A protein surface that mixes aromatic rings with lysines, arginines and polar amides poses a problem of compromise. A binder gains by covering the nonpolar atoms, but pays for every charged or polar group that it strips of water and leaves without a partner. The exonuclease domain of human ISG20L2 presents such a surface, here to an antibody Fv. Nothing was measured at the bench: all structures and effects on binding come from a model.

Target: PRKMVAIDCEMVGTGPKGHVSSLARCSIVNYNGDVLYDEYILPPCHIVDYRTRWSGIRKQHMVNATPFKIARGQILKILTGKIVVGHAIHNDFKALQYFHPKSLTRDTSHIPPLNRKADCPENATMSLKHLTKKLLNRDIQVGKSGHSSVEDAQATMELYKLVEVEWEEHLARNPP

Starting Fv: VH: QVQLVQSGAEVKKPGASVKVSCKASGYTFTSYYMHWVRQAPGQGLEWVGWINPYSGDTFYAQKFRGRVTMTRDTSISTAYMELSRLRSDDTAVYYCARSGTYYYDSGPRFDPWGRGTLVTVSS VL: QAVLTQPPSVSGAPGQRVTISCTGSSSDIGAGYDVHWYQQLPGTAPKLLIYDNSNRPSGVPDRFSGSKSGTSASLAITGLQAEDEADYYCQSYDSSLEGWVFGGGTQLTVL

The predicted pose of the binder on its target:
């Protein structure tokens, strides 16, 4: 069977007034939650807003950060041919300037059976923090120093495993 | 209905620049990528690059980097492709084509296409 | 040159079945990216014929069909008709080239 990975990214603000989201950290974990990739990434544009309260990114992280073009190449090599799991994953792919095949993409923010397990409306978009607390009895994104993309990627993989058999069967019968 | 209307044919000399327009109608312009694809006479299709009309972000095929600039004007739902330092082998029909911006939208297929703009580069 | 490989030409008589192959690599079709097919009649822009490997847009006859396996895709045309004489292009995305890629095109001649 195809290998499966989970991805999570942290963004900083670039462009006018810092409103454009640009990739500044990316973490990828395997099925067992082992870290395959975790790098701070230097955006190709001036950083206007580090968004540290949410991103965890500080100026010091950028000093030796991997340039975007290089990091993107490394990340894409890992993702190619694999099932990629994420939460609101379109934002991660947008920041990577990358299209992953629909048939190999799993978005935990859009899986009705997962919402059902959490006693949430099937079509609601629930936060990763909420689902993780409800279904894994874990608090993530705790504190004032920003999110950990490693922690978030690991949580995302664990959430997907809760519905993996059902959802993979569903997608086989209903190809995207 | 969904339409892409392109500017008329151009004749240019080597070393000049050309700017081709593509006016979109019948859909929300900023919700889809706009691509440019060219076809030299008797040849196949060659992808030039894309622009995201919402953000203005662009990505160019390596062959064209440094010579192509894609822009848009969201107030008139129009995308532009400018190719500089023209050579005779840039003679081609240049098409605009729409695609989805994310895998859960319309996907990466090109639909519709403009009718094409012939750019002839000759001395 | 074309990233996806197609035969330069195929031919068939009216009523026959023809197939057009499209062979890619581990970074495009083999990576799981969908294949789309375009028909280009002489002097016209390409038109979407098959999308997402096997789906037909409204207005495309069911005698056109597509499939994908491994690193290759195939377009089949049954009940061949004179108006099918055109150039056919496959298209996918290639992660190593970071862009959309086309086959070199196949000229279909109806005898």
């Amino acid at each position: 069977p195809r290998k499966m990975v989970a991805i999570d990214c942290e963004m900083v603000g670039t462009g006018p007034k810092g409103h454009v989201s640009s990739l500044a950290r990316c973490s990828i974990v395997n099925y067992n939650g082992d870290v395959l990739y975790d790098e701070y990434i230097l955006p190709p544009c001036h950083i206007v807003d580090y968004r540290t309260r949410w991103s965890g990114i500080r100026k010091q992280h950028m000093v030796n950060a991997t340039p975007f073009k290089i990091a993107r190449g490394q990340i894409l090599k890992i993702l190619t041919g694999k099932i990629v799991v994420g939460h609101a994953i379109h934002n991660d792919f947008k920041a990577l300037q990358y299209f992953h095949p629909k048939s190999l993409t799993r978005d935990t923010s859009h899986i009705p059976p997962l919402n059902r397990k959490a006693d949430c409306p099937e079509n609601a978009t629930m936060s990763l923090k909420h689902l993780t607390k409800k279904l894994l009895n874990r608090d993530i994104q705790v504190g004032k120093s920003g999110h950990s993309s490693v922690e978030d990627a690991q949580a995302t993989m664990e959430l997907y495993k809760l519905v993996e058999v059902e959802w993979e069967e569903h997608l086989a019968r209903n190809p995207p | 209905q969904v339409q892409l209307v392109q500017s008329g044919a151009e004749v240019k000399k080597p070393g000049a620049s050309v700017k081709v327009s593509c006016k979109a109608s019948g859909y929300t312009f900023t919700s889809y990528y706009m691509h440019w694809v060219r076809q030299a006479p008797g040849q196949g299709l060659e992808w030039v690059g894309w622009i995201n009309p919402y953000s203005g972000d662009t990505f160019y095929a390596q062959k064209f980097r440094g010579r192509v600039t894609m822009t848009r004007d969201t107030s008139i739902s129009t995308a532009y492709m400018e190719l500089s330092r023209l050579r005779s082998d840039d003679t081609a029909v240049y098409y605009c084509a729409r695609s989805g911006t994310y895998y859960y939208d319309s996907g990466p297929r090109f639909d519709p296409w403009g009718r094409g703009t012939l750019v002839t580069v000759s001395s | 040159q074309a990233v996806l490989t197609q035969p330069p030409s195929v031919s068939g008589a009216p009523g026959q079945r023809v197939t057009i192959s499209c062979t890619g690599s581990s970074s495009d079709i083999g990576a799981g990216y969908d294949v789309h097919w375009y028909q280009q009649l002489p002097g016209t822009a390409p038109k979407l014929l098959i999308y997402d490997n096997s789906n037909r847009p409204s207005g495309v006859p069911d005698r056109f069909s597509g499939s994908k396996s491994g690193t290759s895709a195939s377009l089949a045309i049954t009940g061949l008709q004179a108006e099918d004489e055109a150039d056919y292009y496959c298209q996918s995305y290639d992660s190593s080239l970071e862009g959309w890629v086309f086959g070199g095109g196949t000229q279909l001649t109806v005898l």

Numbering runs sequentially along each chain, not by an antibody scheme. Binder residues are marked VH or VL, and unmarked residues belong to the target. Each trial modifies the baseline, the best design so far. At first this is the starting Fv, which the model cannot place reliably on the target.

Trial 1, VH S55E + VL A31L, leaves predicted binding as poor as before. A carboxylate in CDR-H2 and a larger aliphatic group in CDR-L1 do not together produce a dependable pose, so there are no contacts to interpret.

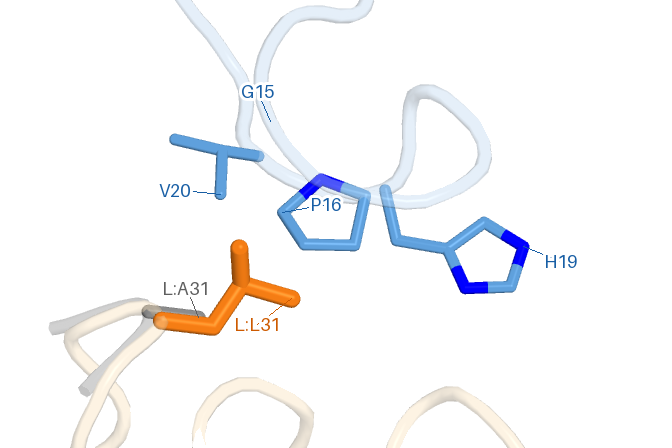
VL A31L near target Gly15, Pro16, His19 and Val20, with the old side chain gray, the new one orange and target residues blue. Throughout, dashed lines are the polar contacts of just the one model drawn; a bond that most other predictions lack is treated as absent in the text.

Trial 2, VH G100Y + P108S, brings no predicted gain. It adds an aromatic ring to CDR-H3 and replaces two residues that strongly influence backbone shape, but the placement of the Fv stays uncertain.

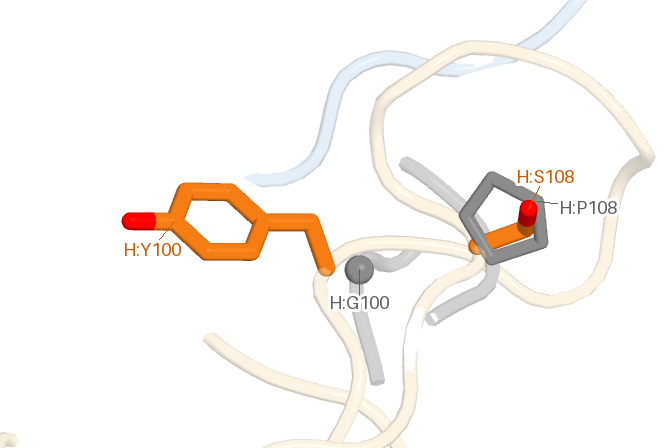
VH G100Y + P108S, with no target residue near enough to draw.

With VH D105E in trial 3, predicted binding is unchanged. Extending this CDR-H3 acid by one methylene preserves its charge and yields no defined interface. The starting Fv remains the baseline.

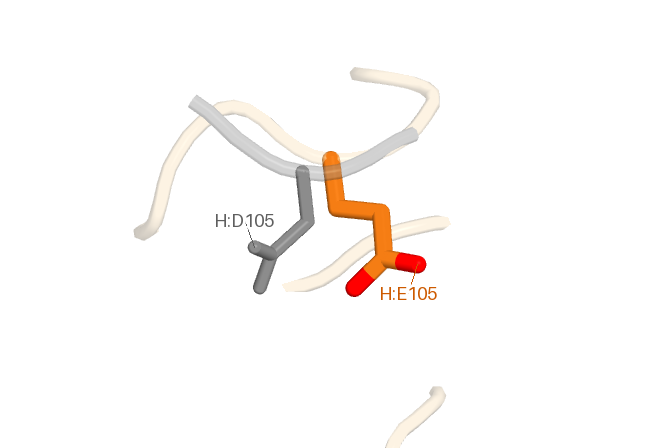
VH D105E, with no target residue within drawing range.

Trial 4, VH D57F + S106K, is predicted to strengthen binding greatly. The Fv now adopts a definite pose, in which VH Phe57 of CDR-H2 lies against Phe68, Lys69 and Gln97. A phenyl ring can cover both an aromatic neighbor and the methylenes of a lysine, probably at a lower desolvation cost than aspartate. VH Lys106 in CDR-H3 finds no lasting partner, although this trial cannot separate the two effects. Both substitutions enter the baseline.

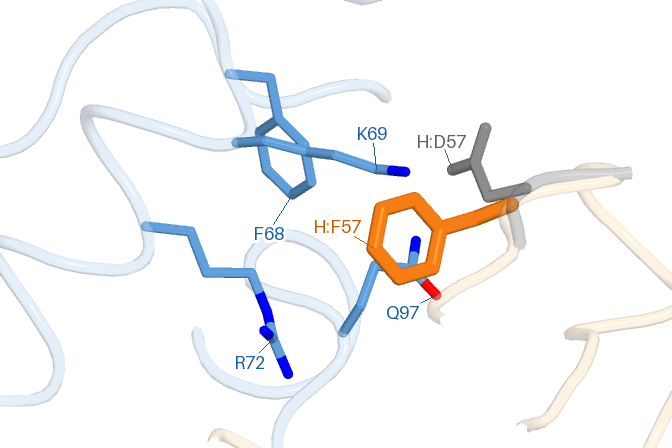
VH D57F with target Phe68, Lys69, Arg72 and Gln97.

In trial 5, VH F57G + K106S + P108S gives a large predicted loss. Glycine removes the ring that met Phe68, Lys69 and Gln97, while a small polar serine replaces VH Pro108, which rested on Phe99. No reliable pose survives, plausibly because two nonpolar contacts go at once.

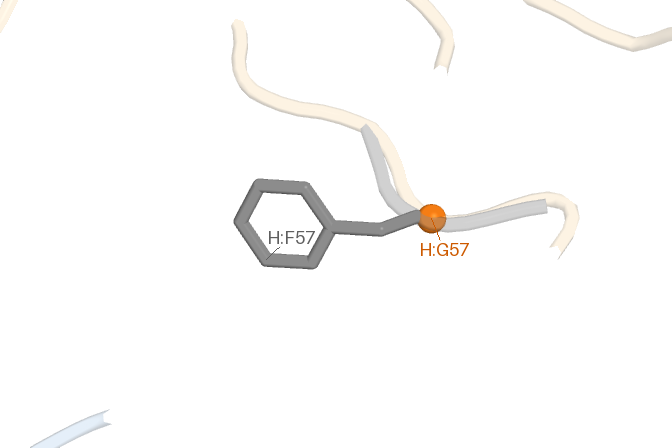
VH F57G, with no target residue close enough to show.

Trial 6, VH F57D + K106S + P108Y, is computed to be probably unfavorable. The restored VH Asp57 only grazes Gln97, giving up the contacts with Phe68 and Lys69, while VH Tyr108 takes over the packing against Phe99. The Fv shifts. VH Trp50 reaches Phe99, VH Tyr102 hydrogen-bonds to Asp107, and VL Tyr33 trades its hydrogen bond with Tyr98 for one to the Phe99 backbone. Hydrogen bonds from VH Asn52 to Gln97 and from the VH Thr58 backbone to Lys69 disappear. The new contacts seem not to repay the loosening of CDR-H2, and the baseline stands.

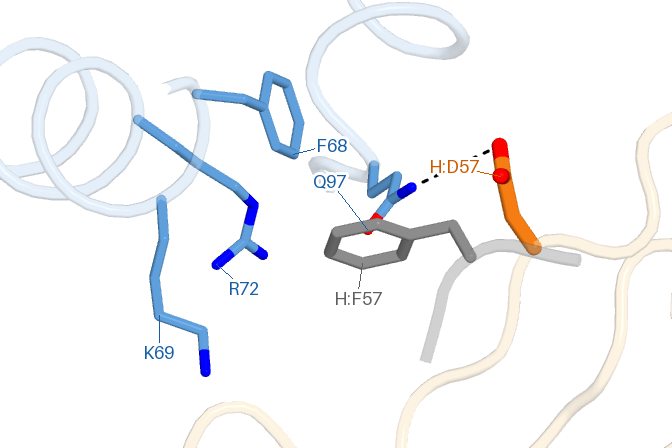
VH F57D beside target Phe68, Lys69, Arg72 and Gln97.

Trial 7, VH F57D + K106S + VL A31M, makes the Fv far less likely to bind, by the model. VL Ala31 lay at the fringe of Arg2, Thr80, Gly81 and Leu104. A longer methionine there apparently cannot make up for losing VH Phe57, and the pose becomes undefined.

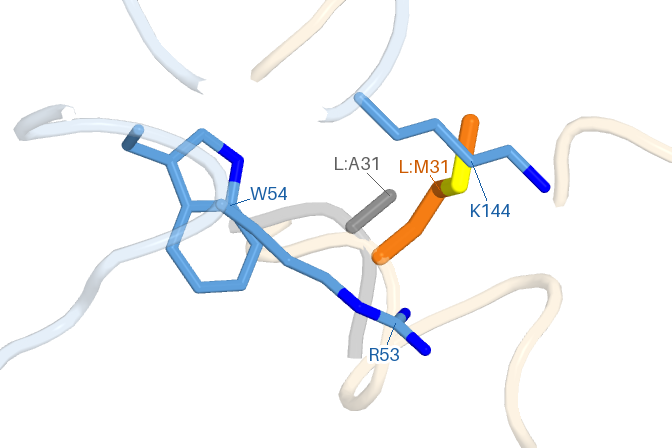
VL A31M with target Arg53, Trp54 and Lys144.

For trial 8, VH F57D + K106S + P108H, predicted binding is sharply reduced. The side chains that covered Phe68 and Phe99 are both replaced, and the model finds no trustworthy placement. This design differs from that of trial 6 only at VH 108, so tyrosine there supports a pose where histidine does not, perhaps because its larger, more hydrophobic ring better suits Phe99.

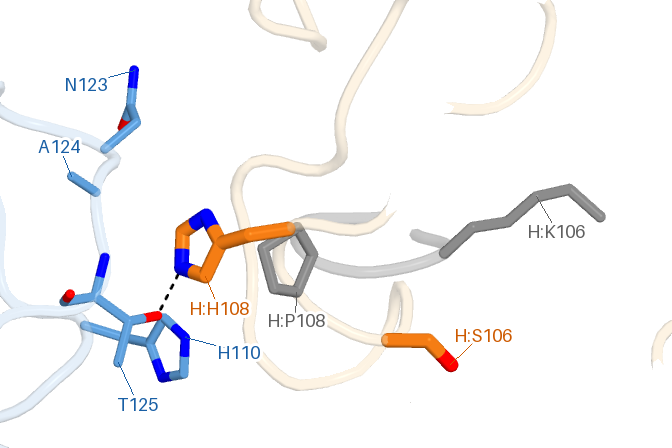
VH P108H + K106S with target His110, Asn123, Ala124 and Thr125.

Trial 9, VH S55T + T58E + VL A31L, gives a large predicted gain. VH Ser55 only brushed Val20 and Gln97, whereas threonine, with its extra methyl group, settles against Cys45. VH Glu58 loses the backbone hydrogen bond to Lys69 and scarcely meets that residue, so no salt bridge explains the gain. VL Leu31 stays peripheral, adding a light touch on Pro101. Elsewhere VH Tyr33 gains packing with Gln97 and VH Tyr102 with Lys94, while VL Ser95 leaves Thr80. Closer seating of VH may be responsible, but no substitution is isolated. All three are carried forward.

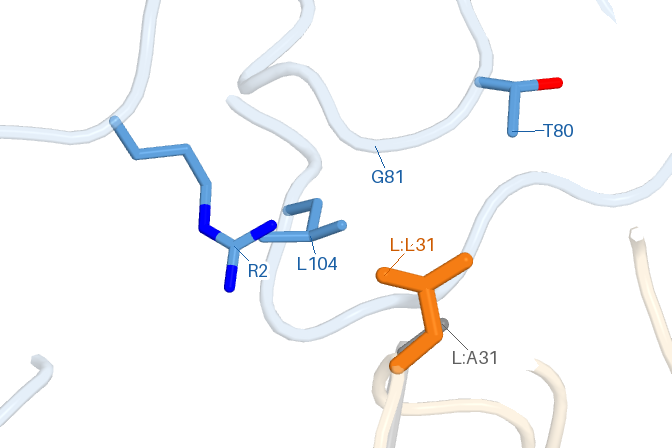
VL A31L with target Arg2, Thr80, Gly81 and Leu104.

Trial 10, VH S31A + K106S + VL D52E, is computed to be roughly neutral and is not retained. Neither VH position engages the target steadily before or after, and VL Glu52 in CDR-L2 keeps the salt bridge that aspartate made with Lys102. VH Lys106 thus looks dispensable, which points indirectly to VH Phe57 as the main contributor in trial 4.

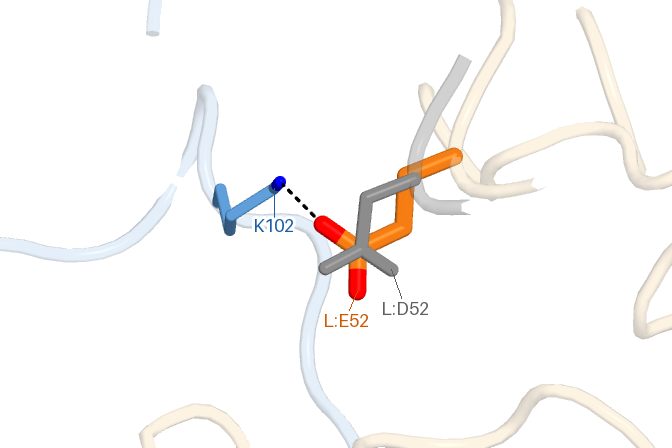
VL D52E beside target Lys102.

Trial 11, VH F59W, is predicted to weaken binding. The indole, like the phenyl ring before it, makes only glancing contact with Arg72. VH Glu58 gains a salt bridge and a backbone hydrogen bond to Lys69, but VH Tyr33 moves from Gln97 to Phe99, and VH Tyr102 loses its packing with His90 and Lys94. Extra bulk in CDR-H2 appears to disturb the neighboring loops by more than a new ion pair can offset. Phenylalanine stays.

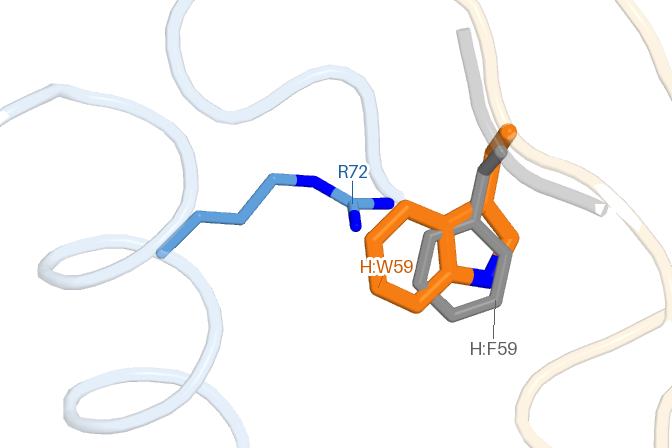
VH F59W beside target Arg72.

In trial 12, VH Y33F + F57L, predicted binding is improved. VH Phe33 in CDR-H1 still lies against Gln97, so that contact needs no hydroxyl. VH Phe57 had been covering Phe68, Lys69 and Arg72, whereas leucine contacts Pro44 and Phe68, a more purely nonpolar setting. VH Tyr54 gains a hydrogen bond to Thr14 and packing with Cys45, and the VH Glu58 backbone bonds to Lys69, although VL Asp52 loses its salt bridge to Lys102. Smaller side chains may let CDR-H2 sit closer. The pair joins the baseline, their separate shares unknown.

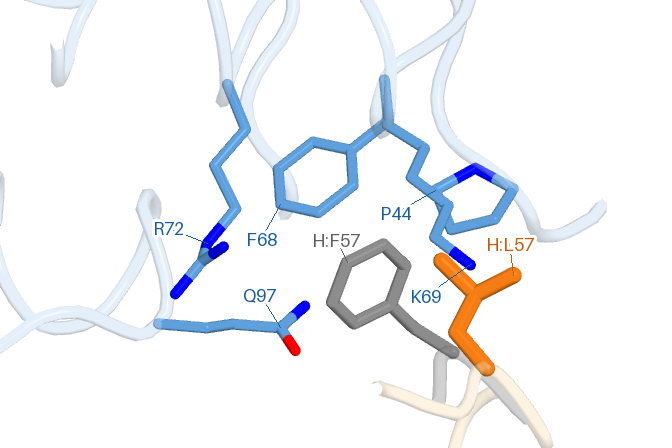
VH F57L with target Pro44, Phe68, Lys69, Arg72 and Gln97.

Trial 13, VH P108M + VL D34Q, leaves predicted binding about the same. Methionine preserves the contact with Phe99, and VL Gln34 in CDR-L1 lies along Lys102, which aspartate only skimmed. VH Phe33 and VH Tyr103 gain packing with Phe99, and VH Asn52 with Gln97. In exchange, VH Tyr103 leaves His90, and the hydrogen bonds from VH Tyr102 to Asn91 and VL Tyr33 to Tyr98 break. The changes seem to cancel, and the baseline is kept.

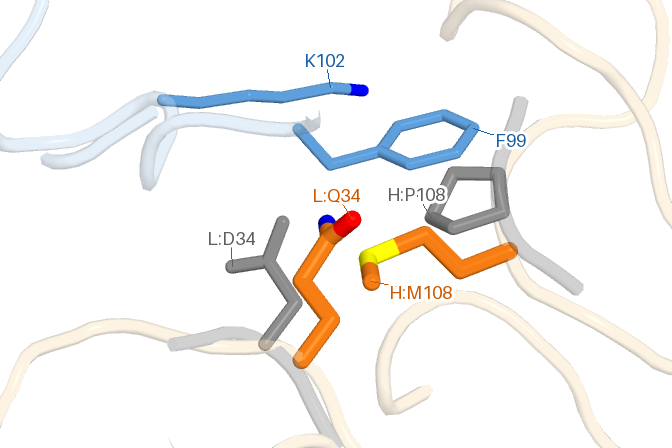
VH P108M + VL D34Q with target Phe99 and Lys102.

Trial 14, VH Y103F + VL D34W, is computed to be strongly unfavorable. VH Tyr103 lay against His90 and Lys102, with VL Asp34 at the edge of the same lysine, and the variant has no dependable pose. The missing hydroxyl, the lost charge or the bulk of tryptophan could each be responsible, and the contacts do not distinguish among them.

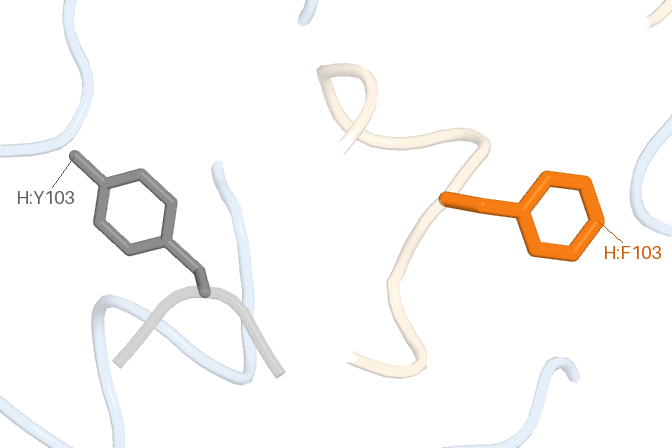
VH Y103F, with no target residue near enough to appear.

The best design is that of trial 12, predicted to bind far better than the start. It carries VH Y33F + S55T + D57L + T58E + S106K + VL A31L.

Final Fv: VH: QVQLVQSGAEVKKPGASVKVSCKASGYTFTSYFMHWVRQAPGQGLEWVGWINPYTGLEFYAQKFRGRVTMTRDTSISTAYMELSRLRSDDTAVYYCARSGTYYYDKGPRFDPWGRGTLVTVSS VL: QAVLTQPPSVSGAPGQRVTISCTGSSSDIGLGYDVHWYQQLPGTAPKLLIYDNSNRPSGVPDRFSGSKSGTSASLAITGLQAEDEADYYCQSYDSSLEGWVFGGGTQLTVL

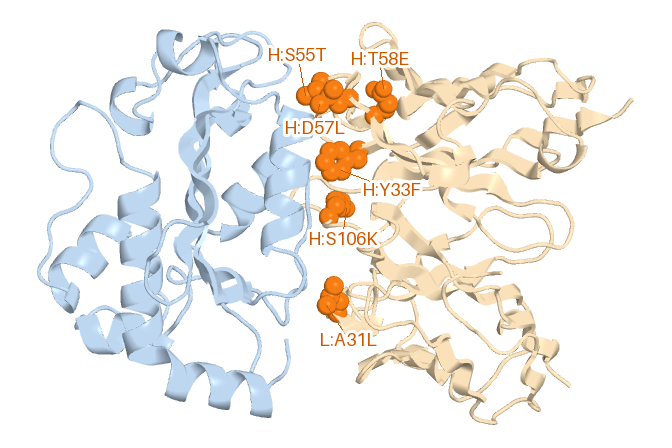
The final complex, with the target pale blue, the binder pale orange and side chains that differ from the start as orange spheres.

The predictions favor a binder that covers this site with closely fitted nonpolar groups, supported by hydrogen bonds. CDR-H2 carries much of the interface. It is best served by leucine or phenylalanine at VH 57 against Phe68, with threonine at VH 55 against Pro44 and Cys45, and phenylalanine at VH 59 along Lys69 and Arg72. VH Asn52, VH Tyr54 and the backbone of VH 58 supply hydrogen bonds, and an aromatic ring at VH 33 covers Gln97. In CDR-H3, the tyrosines at VH 102 to 104 gather around His90, while proline or methionine at VH 108 meets Phe99. VL Tyr33 holds Tyr98 and Pro101, and VL Leu31 rests on Gly81.

Salt bridges appear secondary despite the site's basic residues, since one appears alongside a predicted loss and another vanishes alongside a predicted gain. The model disfavors tryptophan at VH 59, the pairing of VH Y103F + VL D34W, and, in the combinations tried, aspartate or glycine at VH 57.